A loop glutamate, salt-bridged by heavy-chain arginines, marked the site where the starting antibody Fv was modelled on its target, an RNA-binding S4 domain-containing protein from the Terrabacteria group. All structures and outcomes below were computed, and none was measured experimentally.

Target sequence: MTDSPRIPPGTTLGQALKLGNVASTGGEAKVLVQSGEVLVNGEVETRRGRRLEAGDVVEVELAGERLEVG

Starting Fv: VH: EVQLVESGGGLVKPGGSLRLSCAASGFTVSSDRMHWVRQTPEKRLEWVATIARVSNYKYFPDSVKGRFTISRDNAKNSLYLQMNSLRAEDTAVYYCARSGPRDNRGGRTAMAVWGQGTTVTVSS VL: DIVMTQTPLSLSVTPGQPASISCKSSQRVYFFNIPNQLNWYLQKPGQSPQLLIYYVSNRASGVPDRFSGSGSGTDFTLKISRVEAEDVGVYYCMQIGLFTLTFGGGTKVEIK

Structure prediction before any mutation:
Amino acid sequence: MTDSPRIPPGTTLGQALKLGNVASTGGEAKVLVQSGEVLVNGEVETRRGRRLEAGDVVEVELAGERLEVG
Amino acid sequence: EVQLVESGGGLVKPGGSLRLSCAASGFTVSSDRMHWVRQTPEKRLEWVATIARVSNYKYFPDSVKGRFTISRDNAKNSLYLQMNSLRAEDTAVYYCARSGPRDNRGGRTAMAVWGQGTTVTVSS
Amino acid sequence: DIVMTQTPLSLSVTPGQPASISCKSSQRVYFFNIPNQLNWYLQKPGQSPQLLIYYVSNRASGVPDRFSGSGSGTDFTLKISRVEAEDVGVYYCMQIGLFTLTFGGGTKVEIK
């Protein structure tokens, strides 16, 4: 799993998980984010509505997936 | 040279409590997702607890939720399982286990390293 | 709850012959869009379980290439191309869900 597209700044965390193909639906993104398995810049984020900024790094702990913003 | 060594098992009466320890060497206990798995006398393997690497969120099956808790002490490089309200069906060999790091393909190995186990017997 | 069913329950194999172990799940084995979180373990007599195969088909470090895994969805298979005496033990599949990990019931492999 390489060469994921960069996430546009301003994208919400939930949208980023769908854009990165970690989740297929908003409902899946919600469950994943609320589970505590999603990190933004190394810290757990449970709000799928968090807007991402350029330079942010999203990691999905269980999946080993990494999404970069900007 | 990565090693996990469990201790603290023994005989306990139903309703009692026991604390298991897992001493880690060759890695830092906080660097990976850690687990407890038990093996029943019938040789079934049952997952009983997980602690996440970064968040320290803790996960349990319904069979032990509310009775068991998992924790780690980074200063002692150790993982613990606190077991309360023990029942006969909790009798088992208890293993601690470490998830492996991501491989070069982004895949993830769960329970790549296991200890040798410690025996818990819950009996009148 | 997901149920992992292994067949056969036991298998007696002449050395040098192939063996095949099936693991079937009651639901598709995936985690959101990250499918096939399915591992295989071997517990040799008197030992702790050891990882053989992770993510369906990847051999763990030091595992001989006579071991191979395959499958997707609900049906997974572990194959041993030529069984050796050191392969004796109980084989377990395990799936990784969002908040749960579930082992199969085990398959005992013996030499005979």

Binder residues carry the prefix H: (heavy) or L: (light), target residues carry none, and numbering is sequential along each chain. Initially, H:R53 and H:R108 paired with that glutamate, E61, and H:R33 with E37. CDR-H2 lay against S35 and L39, while CDR-L1 covered a largely nonpolar surface around V22, L32 and L62. Each design was compared with the best one so far, termed the baseline.

In the H:Y57N/H:R108P variant, predicted recognition of the target was better. In CDR-H2, the tyrosine's packing against S35 gave way to a hydrogen bond from asparagine to the S35 backbone. In CDR-H3, proline rested against E61 in place of the arginine's salt bridge, and elsewhere L:N33 stopped packing against V22. A short amide plausibly suited the exposed backbone, but the two effects were not separated. Both replacements were carried forward.

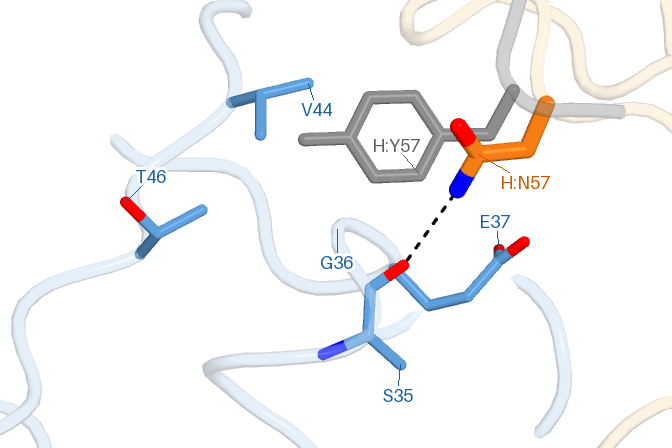
H:Y57N with target S35, G36, E37, V44 and T46, showing the old side chain in gray, the new one in orange and target residues in blue. The close-ups each come from a single predicted structure, whose polar contacts are dashed; some don't hold up in repeat predictions, and the text doesn't count them.

L:Y30K/L:I34F was likely, relative to the baseline, beneficial for binding. Neither residue at L:30 engaged the target steadily. Whereas L:I34 had reached V22 and A63, phenylalanine also reached L32, V60 and L62, and neighboring L:N33 regained its V22 packing and added a hydrogen bond to the N21 backbone. The larger ring may have filled this hydrophobic patch more fully, although neither replacement was tried alone. Both were retained.

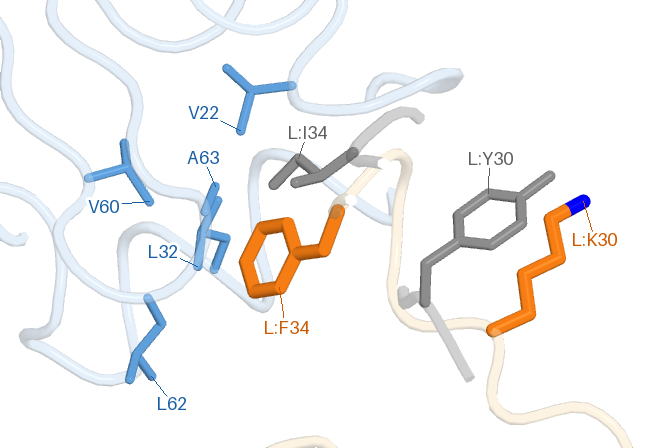
L:Y30K/L:I34F with target V22, L32, V60, L62 and A63.

H:D103E was predicted to render the binder neither more nor less potent. This CDR-H3 position had no persistent target contact before or after, so lengthening the acid by a methylene apparently offered nothing. The baseline was unchanged.

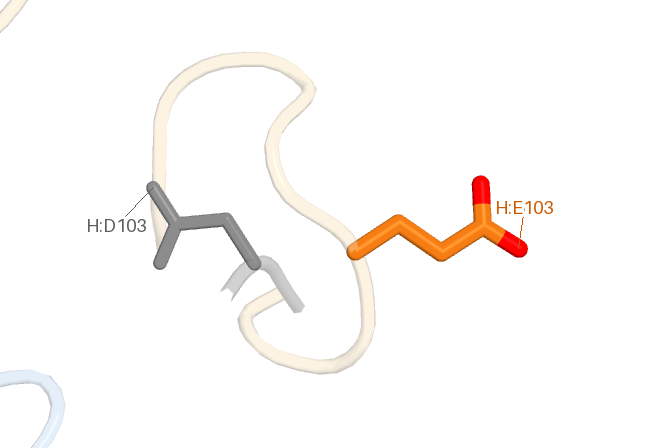
H:D103E, with no target residue close enough to be drawn.

In the H:D103E/H:N104R variant, modelled recognition was intact but no better. Neither position held a steady contact in either form, and the added arginine found no lasting partner despite the acidic residues of the site. The pair was not adopted.

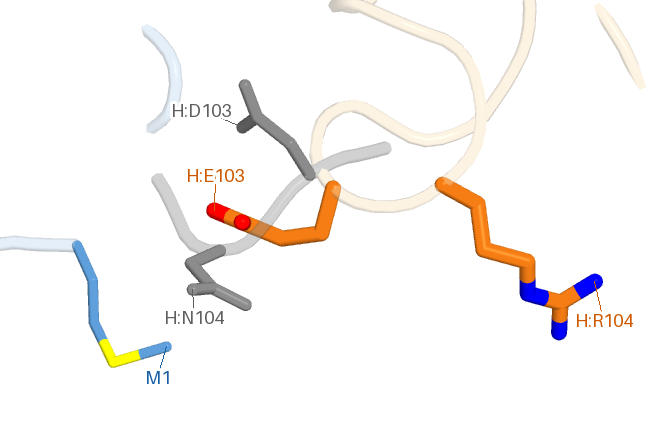
H:D103E/H:N104R with target M1, the old binder superimposed on the new pose.

H:G107Q/L:L98W was expected to be neutral for binding. Glutamine lost the glycine's marginal contact with E61. In CDR-L3, tryptophan lay against L32, E37, V60 and L62, where leucine had made no steady contact. New hydrogen bonds linked the H:V54 backbone to E61 and H:R102 to the backbones of V60 and E61, but L:F34 lost contact with L62. The two rings may have competed for one surface, offsetting the gains. Neither replacement was kept.

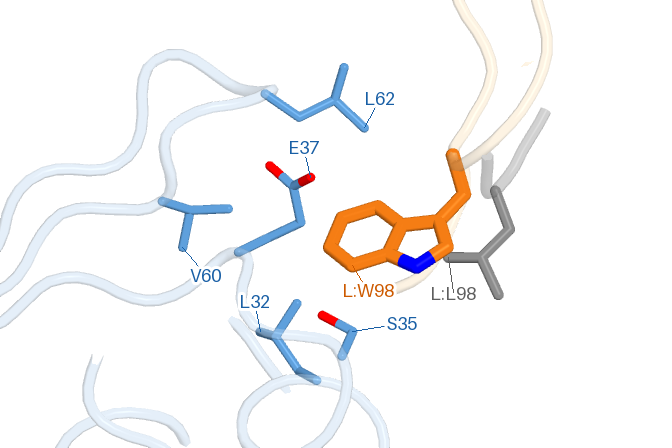
L:L98W with target L32, S35, E37, V60 and L62.

H:N57D rendered the binder less potent in the predictions. The hydrogen bond to the S35 backbone disappeared, leaving aspartate only grazing S35 and G36. Asparagine can donate a hydrogen bond to a backbone carbonyl whereas a carboxylate cannot, which probably explained the decline. Elsewhere, H:R102 gained a salt bridge to E59, and L62 gained contact with H:T109 while losing it with L:F99. The baseline kept its asparagine.

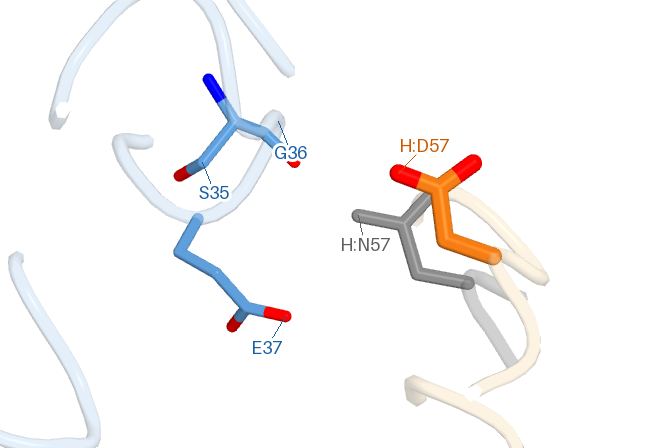
H:N57D with target S35, G36 and E37.

In the H:P101I variant, computed recognition was essentially unchanged. Neither proline nor isoleucine at this CDR-H3 position met the target consistently, and new packing between H:R53 and E61 brought no evident advantage. The replacement was set aside.

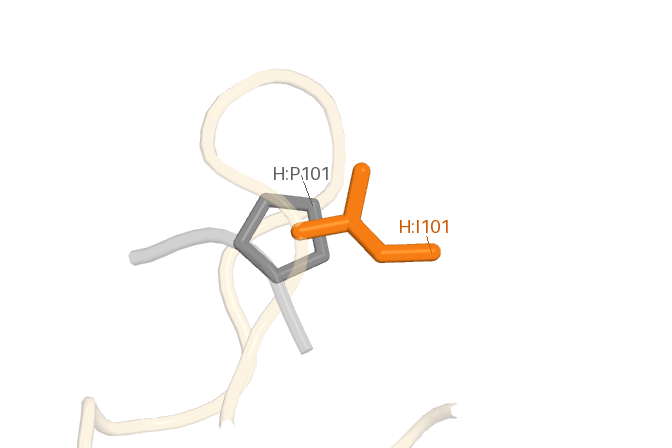
H:P101I, with no target residue near enough to be shown.

L:F31L was likely beneficial for binding, according to the model. Although this CDR-L1 phenylalanine had touched L32 and L62 in the starting design, it had no steady contact in the baseline, and neither did the leucine. The contacts therefore did not explain the gain. This design became the baseline.

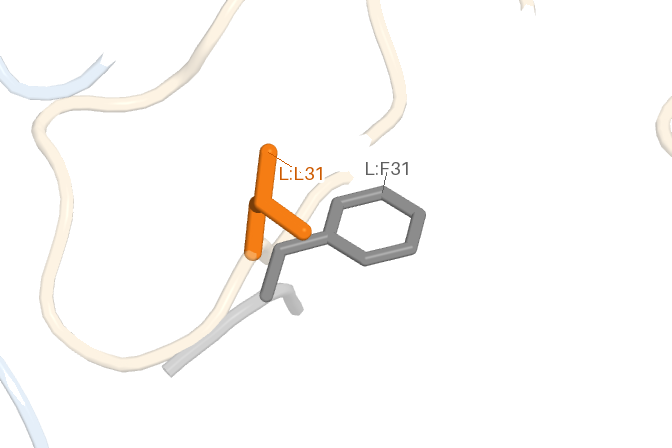
L:F31L, with no target residue within drawing range.

H:V54G was predicted to make the binder less potent. The CDR-H2 valine had sat against the strand residue L39 and nearby V44, and glycine, lacking a side chain, held neither. A new salt bridge from H:R53 to E59, with packing of H:S55 against V44 and H:Y59 against E37, apparently could not make up for that nonpolar contact. Valine was retained.

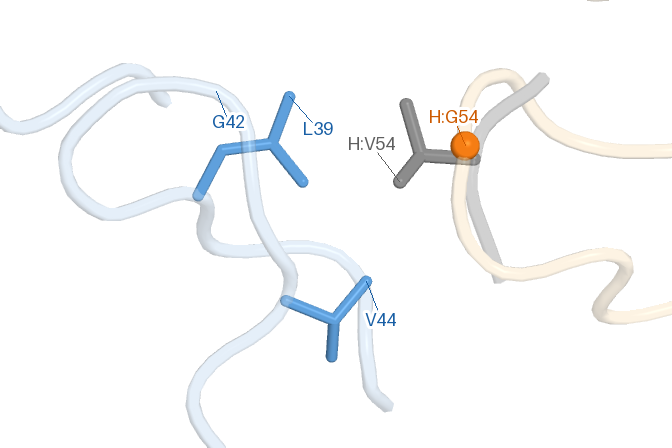
H:V54G with target L39, G42 and V44.

In the H:N57D/L:Y55R variant, predicted recognition was far poorer. Aspartate again forfeited the hydrogen bond to the S35 backbone, and arginine in CDR-L2 lost the tyrosine's glancing contact with L62 and A63, although L:L31 and L:L98 settled against L62. The decline exceeded that of H:N57D alone, suggesting an added cost from placing a charge near nonpolar residues, though the baseline had changed in between. Both replacements were discarded.

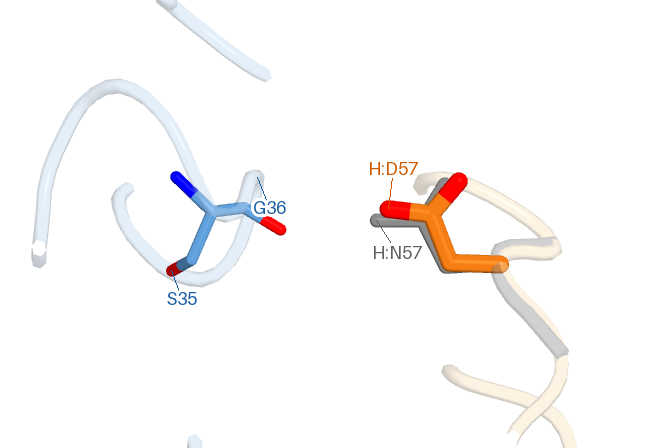
H:N57D with target S35 and G36.

H:V54F was expected, relative to the baseline, to be detrimental to binding. Although hydrophobic, phenylalanine did not preserve the valine's contacts with L39 and V44 or find steady alternatives. H:N57 gained a hydrogen bond to the G36 backbone, and L:N33 gained packing against A23. Taken with the glycine result, this suggested that the position needed a compact side chain of about valine's size. The baseline stood.

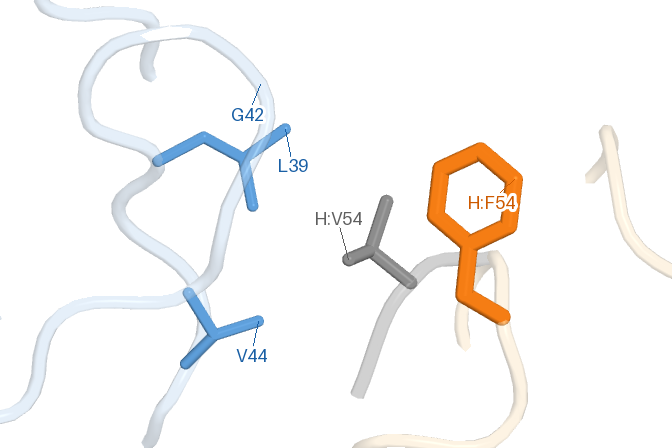
H:V54F with target L39, G42 and V44.

H:P108Y rendered the binder more potent, as modelled. Proline had contacted E61, L62 and G64, whereas tyrosine lay against E61 alone. Elsewhere, however, the H:V54 backbone formed a hydrogen bond to E61, L:Y55 formed one to the A63 backbone, and L:F34 reached E65. Exchanging the constrained proline for an aromatic residue may have let the surrounding loops fit this target segment better. The replacement was carried forward.

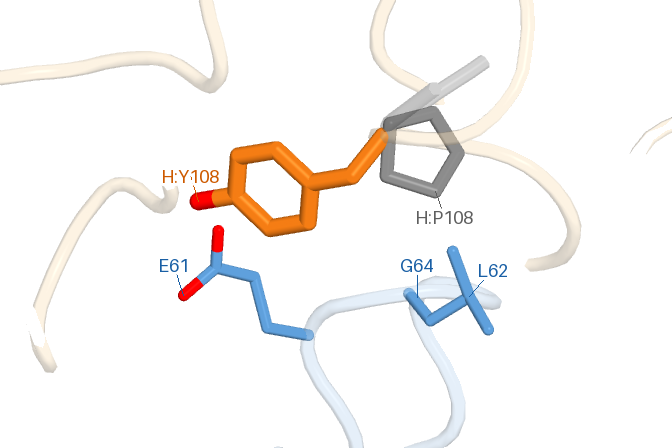
H:P108Y with target E61, L62 and G64.

In the H:N104V/H:Y108I variant, computed recognition was poorer. Position H:104 remained without a steady partner, and isoleucine at H:108 lost the contact with E61. The shorter, branched side chain may have been unable to lie against the glutamate as the tyrosine and proline rings had, although a cost from H:N104V could not be excluded. Neither was adopted.

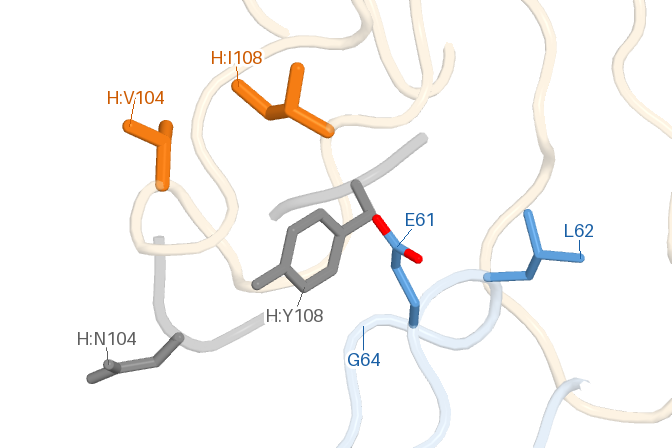
H:N104V/H:Y108I with target E61, L62 and G64.

L:F34L/L:I96Y was predicted to be detrimental to binding. Leucine at L:34 kept V22, A63 and E65 but no longer reached L32 or V60, while L:96 in CDR-L3 only brushed L62 as either residue. L:L31 and L:L98 gained packing against L62. The shorter reach resembled that of the original L:I34 and was consistent with an underfilled patch, though the replacements were not separated. The baseline was retained.

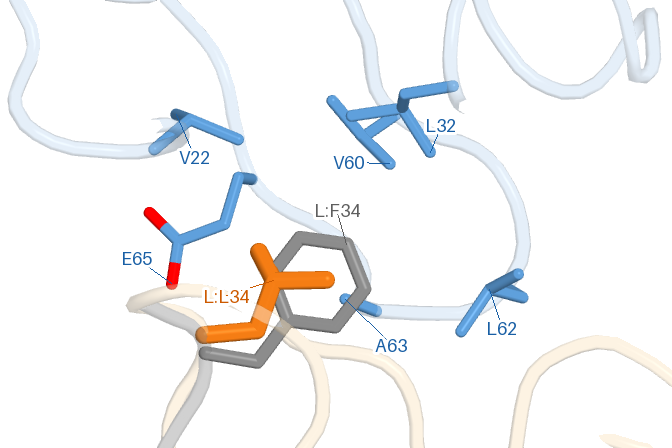
L:F34L with target V22, L32, V60, L62, A63 and E65.

L:F32H/L:F34E left the binder far less potent in the predictions. The pose shifted, and histidine at L:32 gave up the phenylalanine's helical partners E28, V31 and L32, instead touching V22 and E65 and hydrogen-bonding to the latter. Glutamate at L:34 made no steady contact, plausibly because a carboxylate was ill suited to a nonpolar patch bordered by E65. The heavy chain was also affected: E61 exchanged its salt bridge with H:R33 for one with H:R53 and lost its hydrogen bonds to the H:R53 and H:V54 backbones. The pair was rejected.

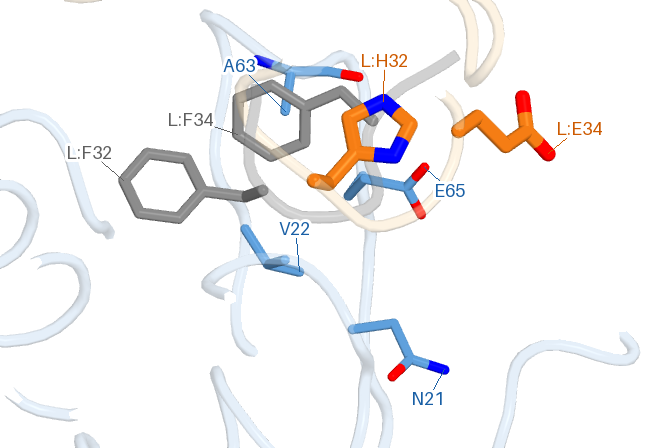
L:F32H/L:F34E with target N21, V22, A63 and E65, the old binder superimposed on the new pose.

When H:V54G was repeated on the baseline containing H:Y108, predicted recognition was far poorer. Glycine merely skimmed V44, losing both the valine's packing against L39 and V44 and its backbone hydrogen bond to E61. The H:R53 backbone bond to E61, the L:Y55 bond to A63 and the L:F34 contact with E65 also disappeared, while new contacts formed between H:R53 and E59, L:P35 and A63, and L:Q37 and L62. The penalty may have been larger this time because valine now supported a wider network. The replacement was not kept.

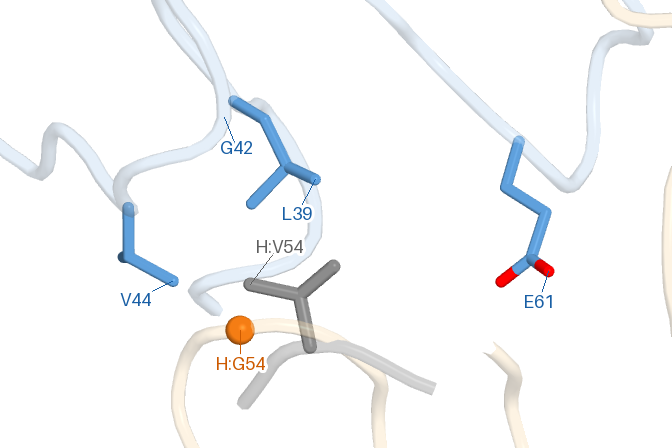
H:V54G with target L39, G42, V44 and E61.

The best design overall was H:Y57N/H:R108Y/L:Y30K/L:F31L/L:I34F. It was predicted to bind far better than the starting Fv, with moderate confidence in the modelled interface.

Final Fv: VH: EVQLVESGGGLVKPGGSLRLSCAASGFTVSSDRMHWVRQTPEKRLEWVATIARVSNNKYFPDSVKGRFTISRDNAKNSLYLQMNSLRAEDTAVYYCARSGPRDNRGGYTAMAVWGQGTTVTVSS VL: DIVMTQTPLSLSVTPGQPASISCKSSQRVKLFNFPNQLNWYLQKPGQSPQLLIYYVSNRASGVPDRFSGSGSGTDFTLKISRVEAEDVGVYYCMQIGLFTLTFGGGTKVEIK

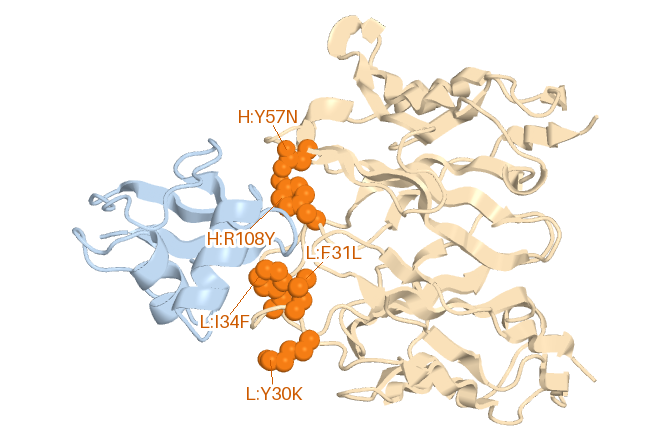
The whole final complex, with the target in pale blue, the binder in pale orange and side chains that differ from the start as orange spheres.

Taken together, the predictions favored aromatic coverage of the target's nonpolar surface, with L:F34 spanning V22, L32, V60 and A63 and L:F32 lying on the helix at E28, V31 and L32. Between them, the amide of L:N33 hydrogen-bonded to N21 and S24. On the heavy chain, they favored a compact hydrophobic residue at H:54 against L39 and V44, a neutral hydrogen-bond donor at H:57 for the S35 backbone, and tyrosine at H:108 against E61. The positive charge of H:R33 paired with E37 and E61, and H:Y59 and L:Y55 supplied hydrogen bonds to E37 and the A63 backbone, respectively.

The predictions disfavored glycine or phenylalanine at H:54 and aspartate at H:57. On the evidence of paired replacements, they also argued against smaller or charged residues in place of the CDR-L1 rings at L:32 and L:34, isoleucine at H:108 and arginine at L:55. Changes at H:101, H:103 and H:104, which lacked steady target contacts, offered no predicted gain.